The surface covered by this antibody Fv was a helix, a neighbouring strand and the loops around them, on a metallo-beta-lactamase domain-containing protein from flowering plants. The structures were modelled rather than measured, so every effect on binding is a prediction too.

Target: QVIPLPVWHGQGYRSLGFRFGDICYISDVSDIPDETYKLLEDCQLLILDALRPDRSSSTHFGLPRALEEVRKIKPKRTLFTG

Starting Fv: VH: QVQLQESGPGLVKPSETLSLTCTVSGGSISSLFSAWGWIRQPPGKGLEWIGSIYFAELTIYNPSLKSRVTISVDTSKNQFSLKMNSMTAADTAVYYCARLSDGGPPGEVNLGSEYFDYWGQGTLVTVSS VL: QSALTQPPSVSGAPGQRVAISCTGSSASIGAYTNVHWYQQLPRTAPKLLIYGNSKRPSGVPDRFSGSQSGTSASLVITGLQPEDEADYFCQSLDLSLDALVFGTGTKVTVL

Folding the sequences together gives this model.
């Protein structure tokens, strides 16, 4: 069973992360809507694309913002990808 | 192996700003997933976390000190620094810099498992008129 | 102040076993938050002694052991030796304070 996680991908564009049980996968994200955090509760593993070498893009998180989100979501573990 | 060394003045007047620098050797302060912190210990008392800096950019501070603390980095000198405004006698302490780790592989973060694996020798800062 | 409570002191004769408790809350010790321990010899910097509740870094003797149960953690020293006379601190992440916190500290005295 897959739960869609609505996120923003740049100005005015939406994208989806996905939740598979206790695992949350989020890529192509520039911001997370407040209502989406409810879907992220009790996440055991967050997989978050944050290792892009060029942080000038308005469509993706860099590591500093990604860590702020980890502190807010409080998953047990986080794996940064990119 | 990573080594850390604090430097800065040992005496600060009340209301003035403390400025300390930690020089890191045997490792890069700008390494991906690097994290570094400042801790203090008043004489004869316990340890207090002041704040940490992650990825040479993101700073997280102890909420009780956040209003007067700034941690910054100079990657060209492989150093990170602490500034603390409005010093009082209660701020007299040994100040330590340290490396923060969570024991996991590169690319993995577990905030609930963070600890300080390498410490500087500490520098005493006395606040006195 | 600290969110983790330790006894102010414990003592034992050489060769004996001593235990140091570290008492927190559901916000500071639990399934999400591990407990770490530091040894601080007189007038020296703290040194990592135990991490991840029970793991020893290289060079730490196996007479030091750590455990965690519920909202408490324990550091045990077996075969107590004179050089173990020091201050010991636990540390974790407090989720309610959003801060790294240290225990109040325990002085171990070797009789």
């Amino acid at each position: 069973q897959v739960i869609p996680l609505p996120v923003w991908h740049g100005q005015g564009y939406r994208s989806l992360g996905f939740r598979f049980g206790d695992i949350c996968y989020i890529s192509d994200v520039s911001d997370i809507p407040d209502e989406t955090y409810k879907l992220l509760e009790d996440c055991q593993l967050l997989i978050l694309d944050a290792l892009r070498p060029d942080r000038s893009s308005s469509t993706h998180f860099g590591l500093p913002r990604a860590l702020e989100e980890v502190r807010k979501i409080k998953p047990k573990r986080t794996l940064f990808t990119g | 192996q990573v080594q850390l060394q604090e430097s800065g003045p040992g005496l600060v007047k009340p209301s003035e700003t403390l400025s300390l620098t930690c020089t890191v050797s045997g490792g890069s302060i700008s390494s991906l997933f690097s994290a570094w912190g400042w801790i203090r210990q008043p004489p004869g008392k316990g340890l207090e976390w002041i704040g940490s800096i992650y990825f040479a950019e993101l700073t997280i501070y102890n909420p009780s000190l956040k209003s007067r603390v700034t941690i910054s980095v100079d990657t060209s000198k492989n150093q990170f620094s602490l500034k603390m405004n409005s010093m009082t006698a209660a701020d007299t302490a040994v100040y330590y810099c340290a490396r923060l780790s969570d024991g996991g592989p590169p690319g993995e973060v577990n905030l609930g498992s963070e600890y300080f694996d390498y410490w500087g020798q500490g520098t005493l800062v006395t606040v006195s008129s | 102040q600290s969110a983790l409570t330790q006894p102010p002191s414990v003592s034992g004769a050489p060769g004996q076993r001593v235990a140091i408790s570290c008492t927190g809350s559901s916000a500071s010790i639990g399934a999400y938050t591990n407990v770490h321990w530091y040894q601080q010899l007189p007038r020296t910097a703290p040194k990592l002694l135990i991490y991840g509740n029970s793991k020893r870094p290289s060079g730490v003797p196996d007479r030091f052991s750590g455990s965690q149960s519920g909202t408490s953690a324990s550091l045990v020293i077996t075969g107590l030796q004179p050089e173990d006379e020091a201050d010991y601190f636990c540390q974790s992440l407090d989720l309610s304070l959003d801060a790294l916190v240290f225990g109040t500290g325990t002085k171990v005295t070797v009789l």

Numbering runs sequentially along each chain; antibody residues are marked HC (heavy) or LC (light), and unmarked residues are the target's. At the start, HC CDR-H1 and CDR-H2 covered L51 and the helix face bearing L63, P64 and L67. CDR-H3 made backbone hydrogen bonds to the strand at T78 and F80, while the LC reached R71 and the K74 to K76 loop. Each trial was built on the parent sequence, the best design up to that point.

With HC E57Y/G107W/L111W in place, the target was predicted to be engaged far worse than by the parent sequence. HC E57 had rested on P64, HC G107 had bonded to the F80 backbone, and HC L111 had lain against L67, V70 and R71. The variant could not be placed reliably; the added rings may have crowded the interface.

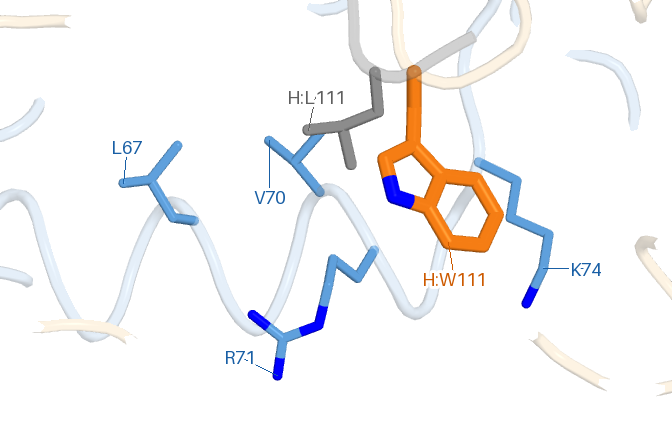
HC L111W beside L67, V70, R71 and K74, with the old side chain gray, the new one orange and target residues blue. Only one of the repeated predictions is pictured each time, with dashes for its possible hydrogen bonds; some don't hold up in repeat predictions, and the text doesn't count them.

For predicted binding, HC L58F/L111M was very harmful. Both leucines had touched L67, with HC L58 also covering P64 and E68. Although both replacements were hydrophobic, no dependable pose emerged to explain the loss.

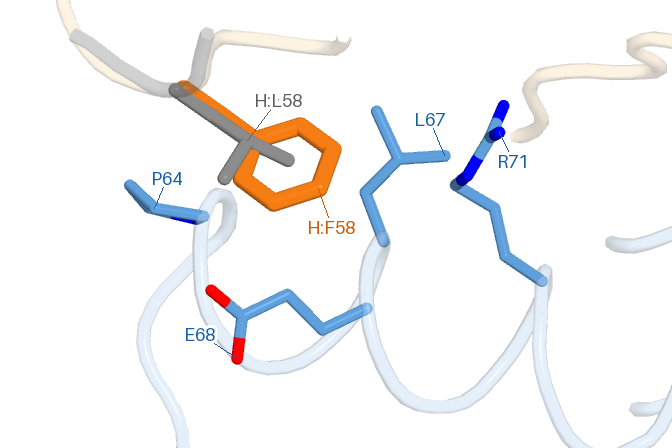
HC L58F, laid onto the parent's pose, near P64, L67, E68 and R71.

With HC G107F included, the binder was expected to outbind the parent sequence, and the mutation was kept. The backbone bond to F80 survived and the new ring reached L51, probably burying more nonpolar surface. Meanwhile, LC Y32 left K74 and P75 and hydrogen-bonded to Q44.

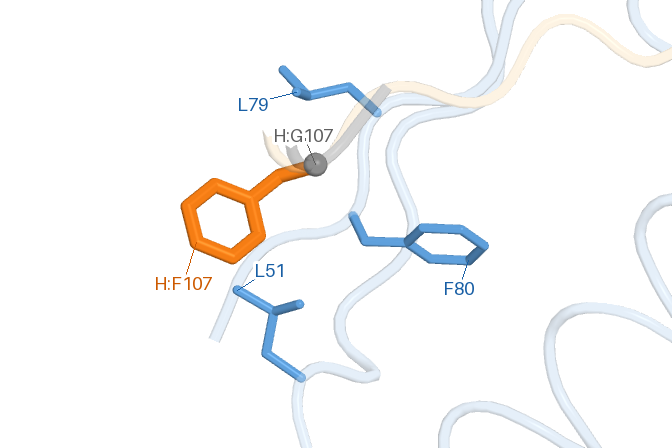
HC G107F with L51, L79 and F80.

The model indicated severely impaired binding for HC E108D with LC Y32R. HC E108 had formed a salt bridge with R77, and LC Y32 had touched Q44 and K76. With no trustworthy pose, this trial could not separate the two effects.

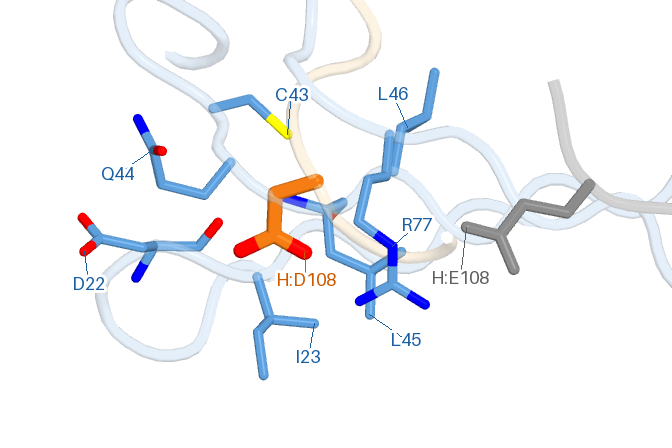
HC E108D, laid onto the parent's pose, with R77 and surrounding residues including C43 and Q44.

HC E108D alone sharply weakened predicted affinity, again leaving the pose uncertain. Aspartate keeps the charge but is a methylene shorter, so in this version of the loop it may have reached R77 poorly.

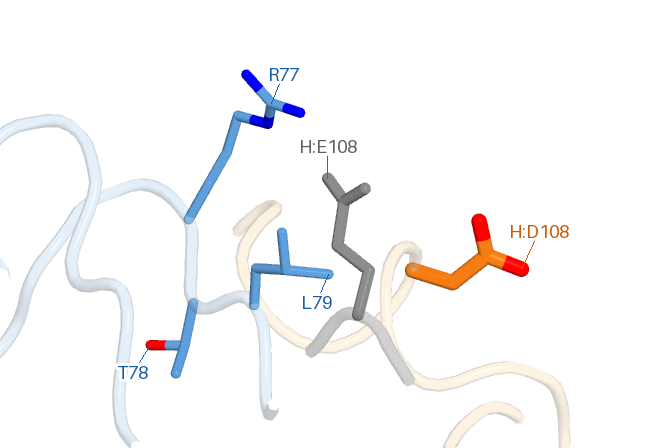
HC E108D, laid onto the parent's pose, beside R77, T78 and L79.

With HC F55M/E114Y in place, modelled engagement was far poorer than the parent's. HC F55 had spread across L63, P64 and L67, whereas HC E114 had no persistent contact. Losing a flat ring on that hydrophobic face is a plausible cause, but the variant had no reliable pose and neither mutation was tested alone.

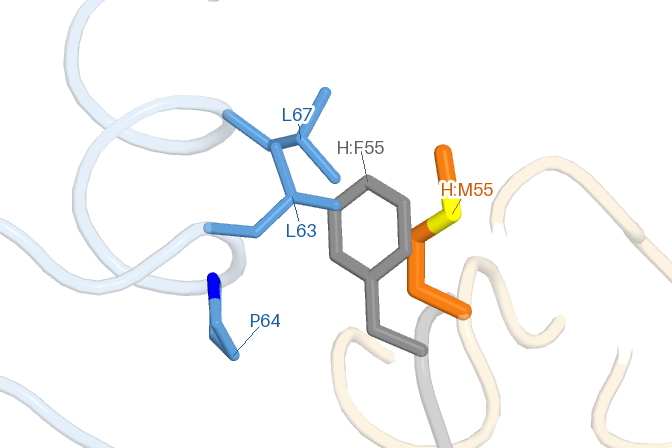
HC F55M against L63, P64 and L67.

HC L32R/V109Y with LC Y32R was beneficial for predicted binding, and all three were carried forward. HC R32 traded the leucine's contacts with P53 and L63 for contact with L51 and a hydrogen bond to its backbone. HC Y109 kept the valine's T78 backbone bond and F80 contact, while reaching L67 and V70 and hydrogen-bonding to R71. LC R32 gave up Q44 and bonded to the backbone of D42, C43 and K74. Arginine suits exposed backbone carbonyls, and tyrosine suits a hydrophobic patch with a polar rim, though the credit cannot be divided.

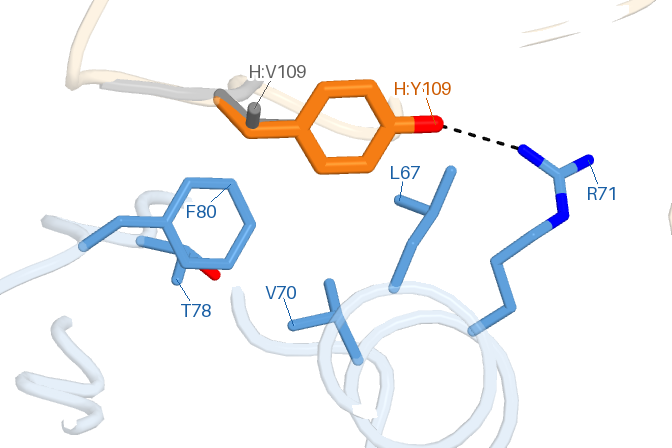
HC V109Y among L67, V70, R71, T78 and F80.

Carrying HC I60L and LC L93F/D98W, the binder was expected to fall far short of the parent sequence. All three positions had bordered R71: HC I60 leaned on it, LC L93 grazed it and LC D98 formed a salt bridge. The variant's placement was unresolved, but removing that countercharge was a likely cost.

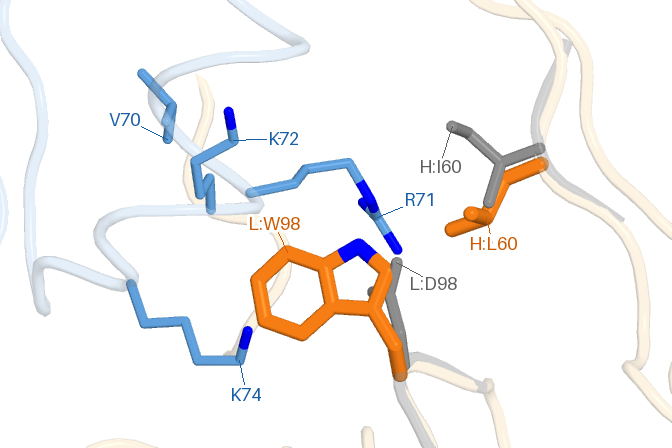
LC D98W and HC I60L, laid onto the parent's pose, near V70, R71, K72 and K74.

The prediction for HC L58V with LC L95N was impaired binding. The shorter valine touched P64 and L67 where leucine had touched L67 and E68, and the asparagine only brushed K74, which LC L95 had lain against. Both changes removed nonpolar bulk, probably loosening the fit.

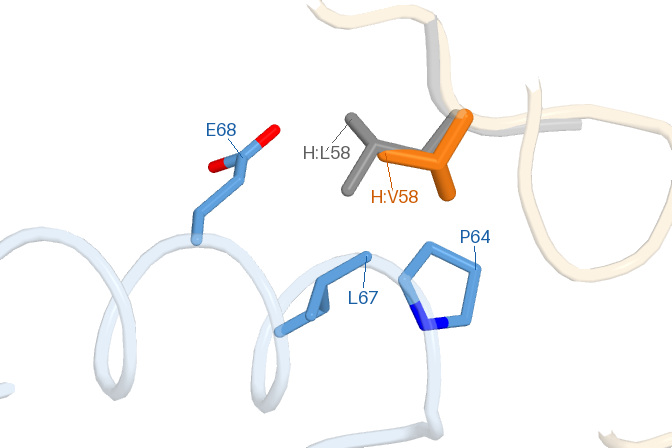
HC L58V with P64, L67 and E68.

HC L58F/L111M, tried again, now improved predicted affinity and entered the parent sequence. HC F58 kept L67 and E68 and extended to R71, while HC M111 added V70 to the leucine's R71 and K74. The pair had failed on the starting design, so its value apparently depended on the intervening mutations, perhaps on HC Y109 taking over the space beside L67.

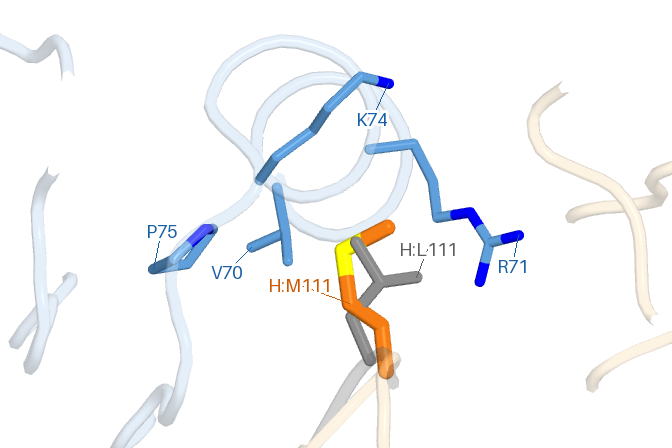
HC L111M beside V70, R71, K74 and P75.

With HC F107L/E108D/M111E in place, the target was engaged far worse in the model. HC L107 kept the F80 backbone bond but touched L51 instead of L79, and HC D108 still paired with R77 but left L79. HC E111 lost V70 and K74, retaining only R71, and LC R32 lost its bonds to D42 and C43. A carboxylate probably sat poorly where methionine had covered valine and the aliphatic stems of basic residues.

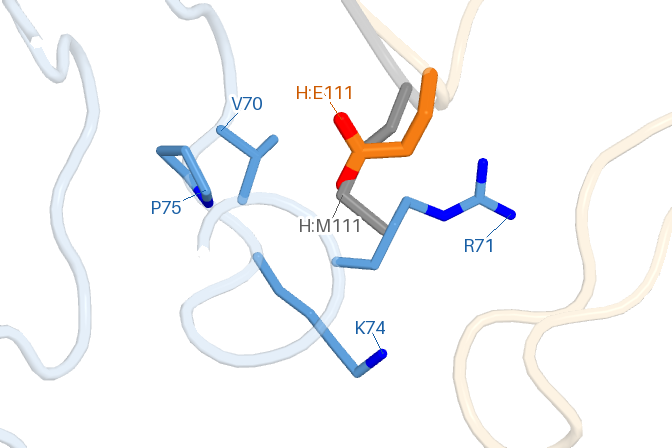
HC M111E beside V70, R71, K74 and P75.

For computed binding, HC F107G/E108D was beneficial, and both were retained. Glycine gave up the ring's contact with L79 but kept the F80 backbone bond; aspartate held both the R77 salt bridge and L79, and HC Y54 gained a hydrogen bond to R71. Glycine's flexibility may have let the shorter acid settle, since aspartate had appeared only in losing designs beside phenylalanine or leucine.

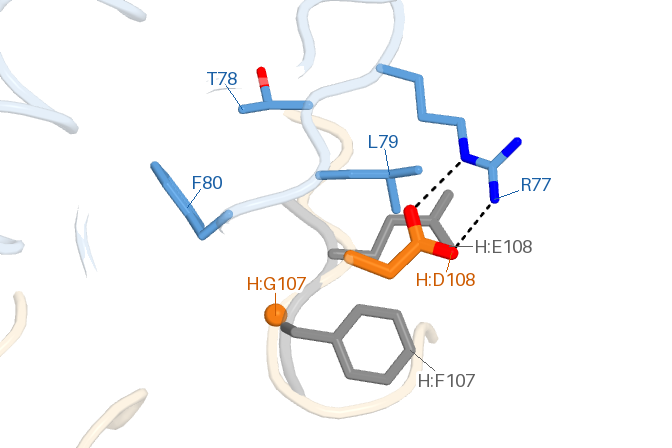
HC F107G/E108D along R77, T78, L79 and F80.

With HC E57Q/D108E/Y109F included, the binder was expected to underperform the parent sequence badly. The changes removed a charge beside P64, lengthened the acid facing R77 and deleted the hydroxyl available to bond with R71. That hydroxyl is a reasonable suspect, but no credible pose was available to check it.

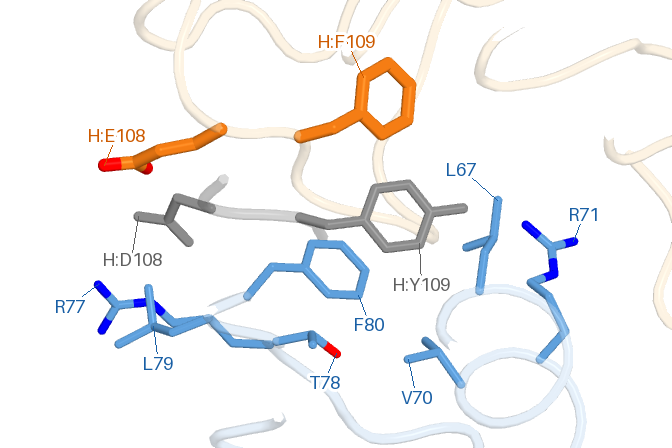
HC Y109F/D108E, laid onto the parent's pose, with L67, V70, R71 and R77 through F80.

Modelling HC Y54L/D108E with LC R32S gave impaired binding. HC L54 lost the tyrosine's bond to R71 and scarcely reached L67; HC E108 kept the R77 salt bridge but not L79. LC S32, presumably too short, no longer bonded to the C43 and K74 backbone.

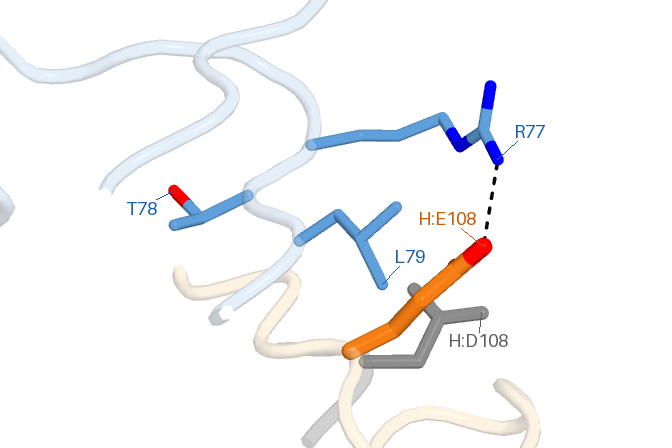
HC D108E beside R77, T78 and L79.

HC F33V with LC A31K weakened predicted affinity. Valine lost the ring's hold on L51 and L63, and the lysine only skimmed K76, to which the LC A31 backbone had bonded. HC R32 also left L51 and HC Y54 lost its R71 bond, suggesting that the disturbance spread.

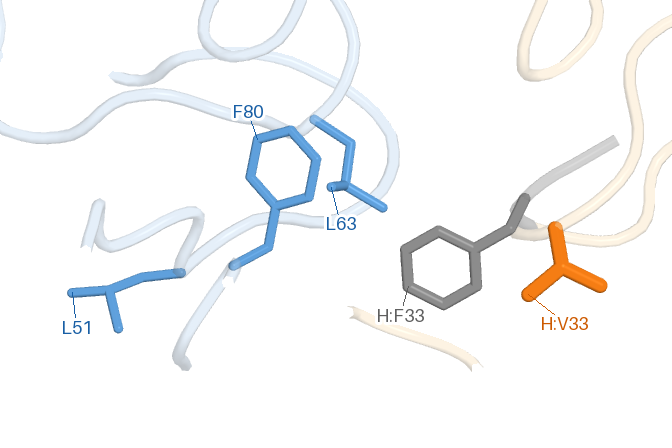
HC F33V with L51, L63 and F80.

With HC I60D in place, predicted engagement was far worse than the parent's, and the pose was lost. Isoleucine had rested against R71. An acid might seem a natural partner, but LC D98 already paired with that arginine, and this position probably needed to supply nonpolar cover.

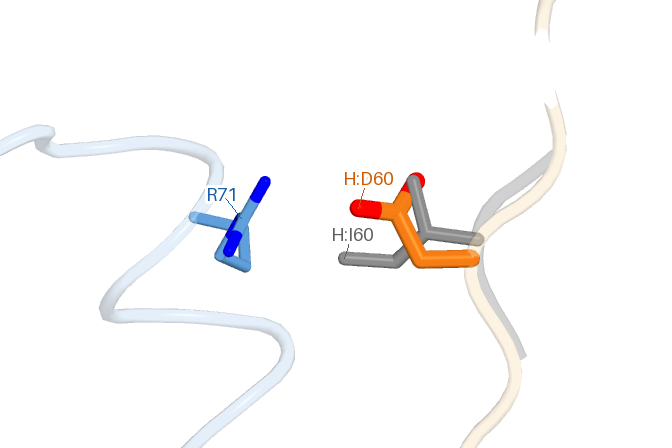
HC I60D, laid onto the parent's pose, next to R71.

HC D108S/Y109W with LC L95Y was very harmful to predicted binding. Serine removed the charge facing R77, tryptophan put a larger ring without a hydroxyl among L67, V70, R71 and F80, and tyrosine replaced a leucine that had only grazed K74. No reliable pose showed which mattered most.

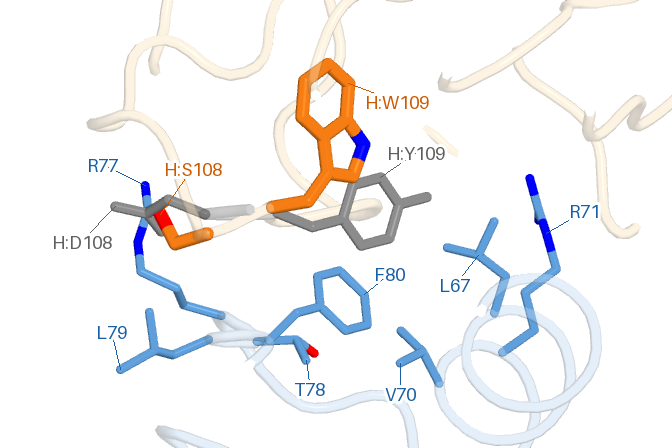
HC D108S/Y109W with L67, V70, R71 and R77 through F80.

The best design was the one produced by HC F107G/E108D. It differed from the start by HC L32R/L58F/E108D/V109Y/L111M and LC Y32R, and was predicted to bind far better, with a confidently modelled interface.

Final Fv: VH: QVQLQESGPGLVKPSETLSLTCTVSGGSISSRFSAWGWIRQPPGKGLEWIGSIYFAEFTIYNPSLKSRVTISVDTSKNQFSLKMNSMTAADTAVYYCARLSDGGPPGDYNMGSEYFDYWGQGTLVTVSS VL: QSALTQPPSVSGAPGQRVAISCTGSSASIGARTNVHWYQQLPRTAPKLLIYGNSKRPSGVPDRFSGSQSGTSASLVITGLQPEDEADYFCQSLDLSLDALVFGTGTKVTVL

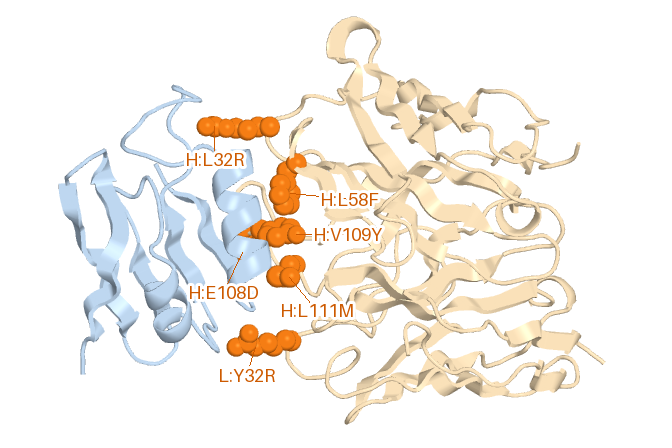
The final complex, with the target pale blue, the binder pale orange and side chains that differ from the start as orange spheres.

For this target, the predictions favored aromatic cover over L51 and the L63, P64 and L67 face, supplied by HC F33, Y54, F55 and F58. R71 was the hub, taking salt bridges from LC D98 and, in the final model, HC E114, hydrogen bonds from HC Y54 and Y109, and nonpolar contact from HC I60 and M111. Along the strand, they favored backbone bonds from HC 107 and 109 to F80 and T78, and an acid at HC 108 facing R77, with aspartate succeeding only beside HC G107. Arginines at HC 32 and LC 32 suited the exposed loop backbone at L51, C43 and K74.

They argued against an acid at HC 60 and, less directly because the mutations came in groups, against an acid at HC 111, tryptophans in CDR-H3, smaller side chains over the hydrophobic face, and removing the partners of R71 or R77. These preferences depended on context: the same mutations could lose on one parent sequence and win on another.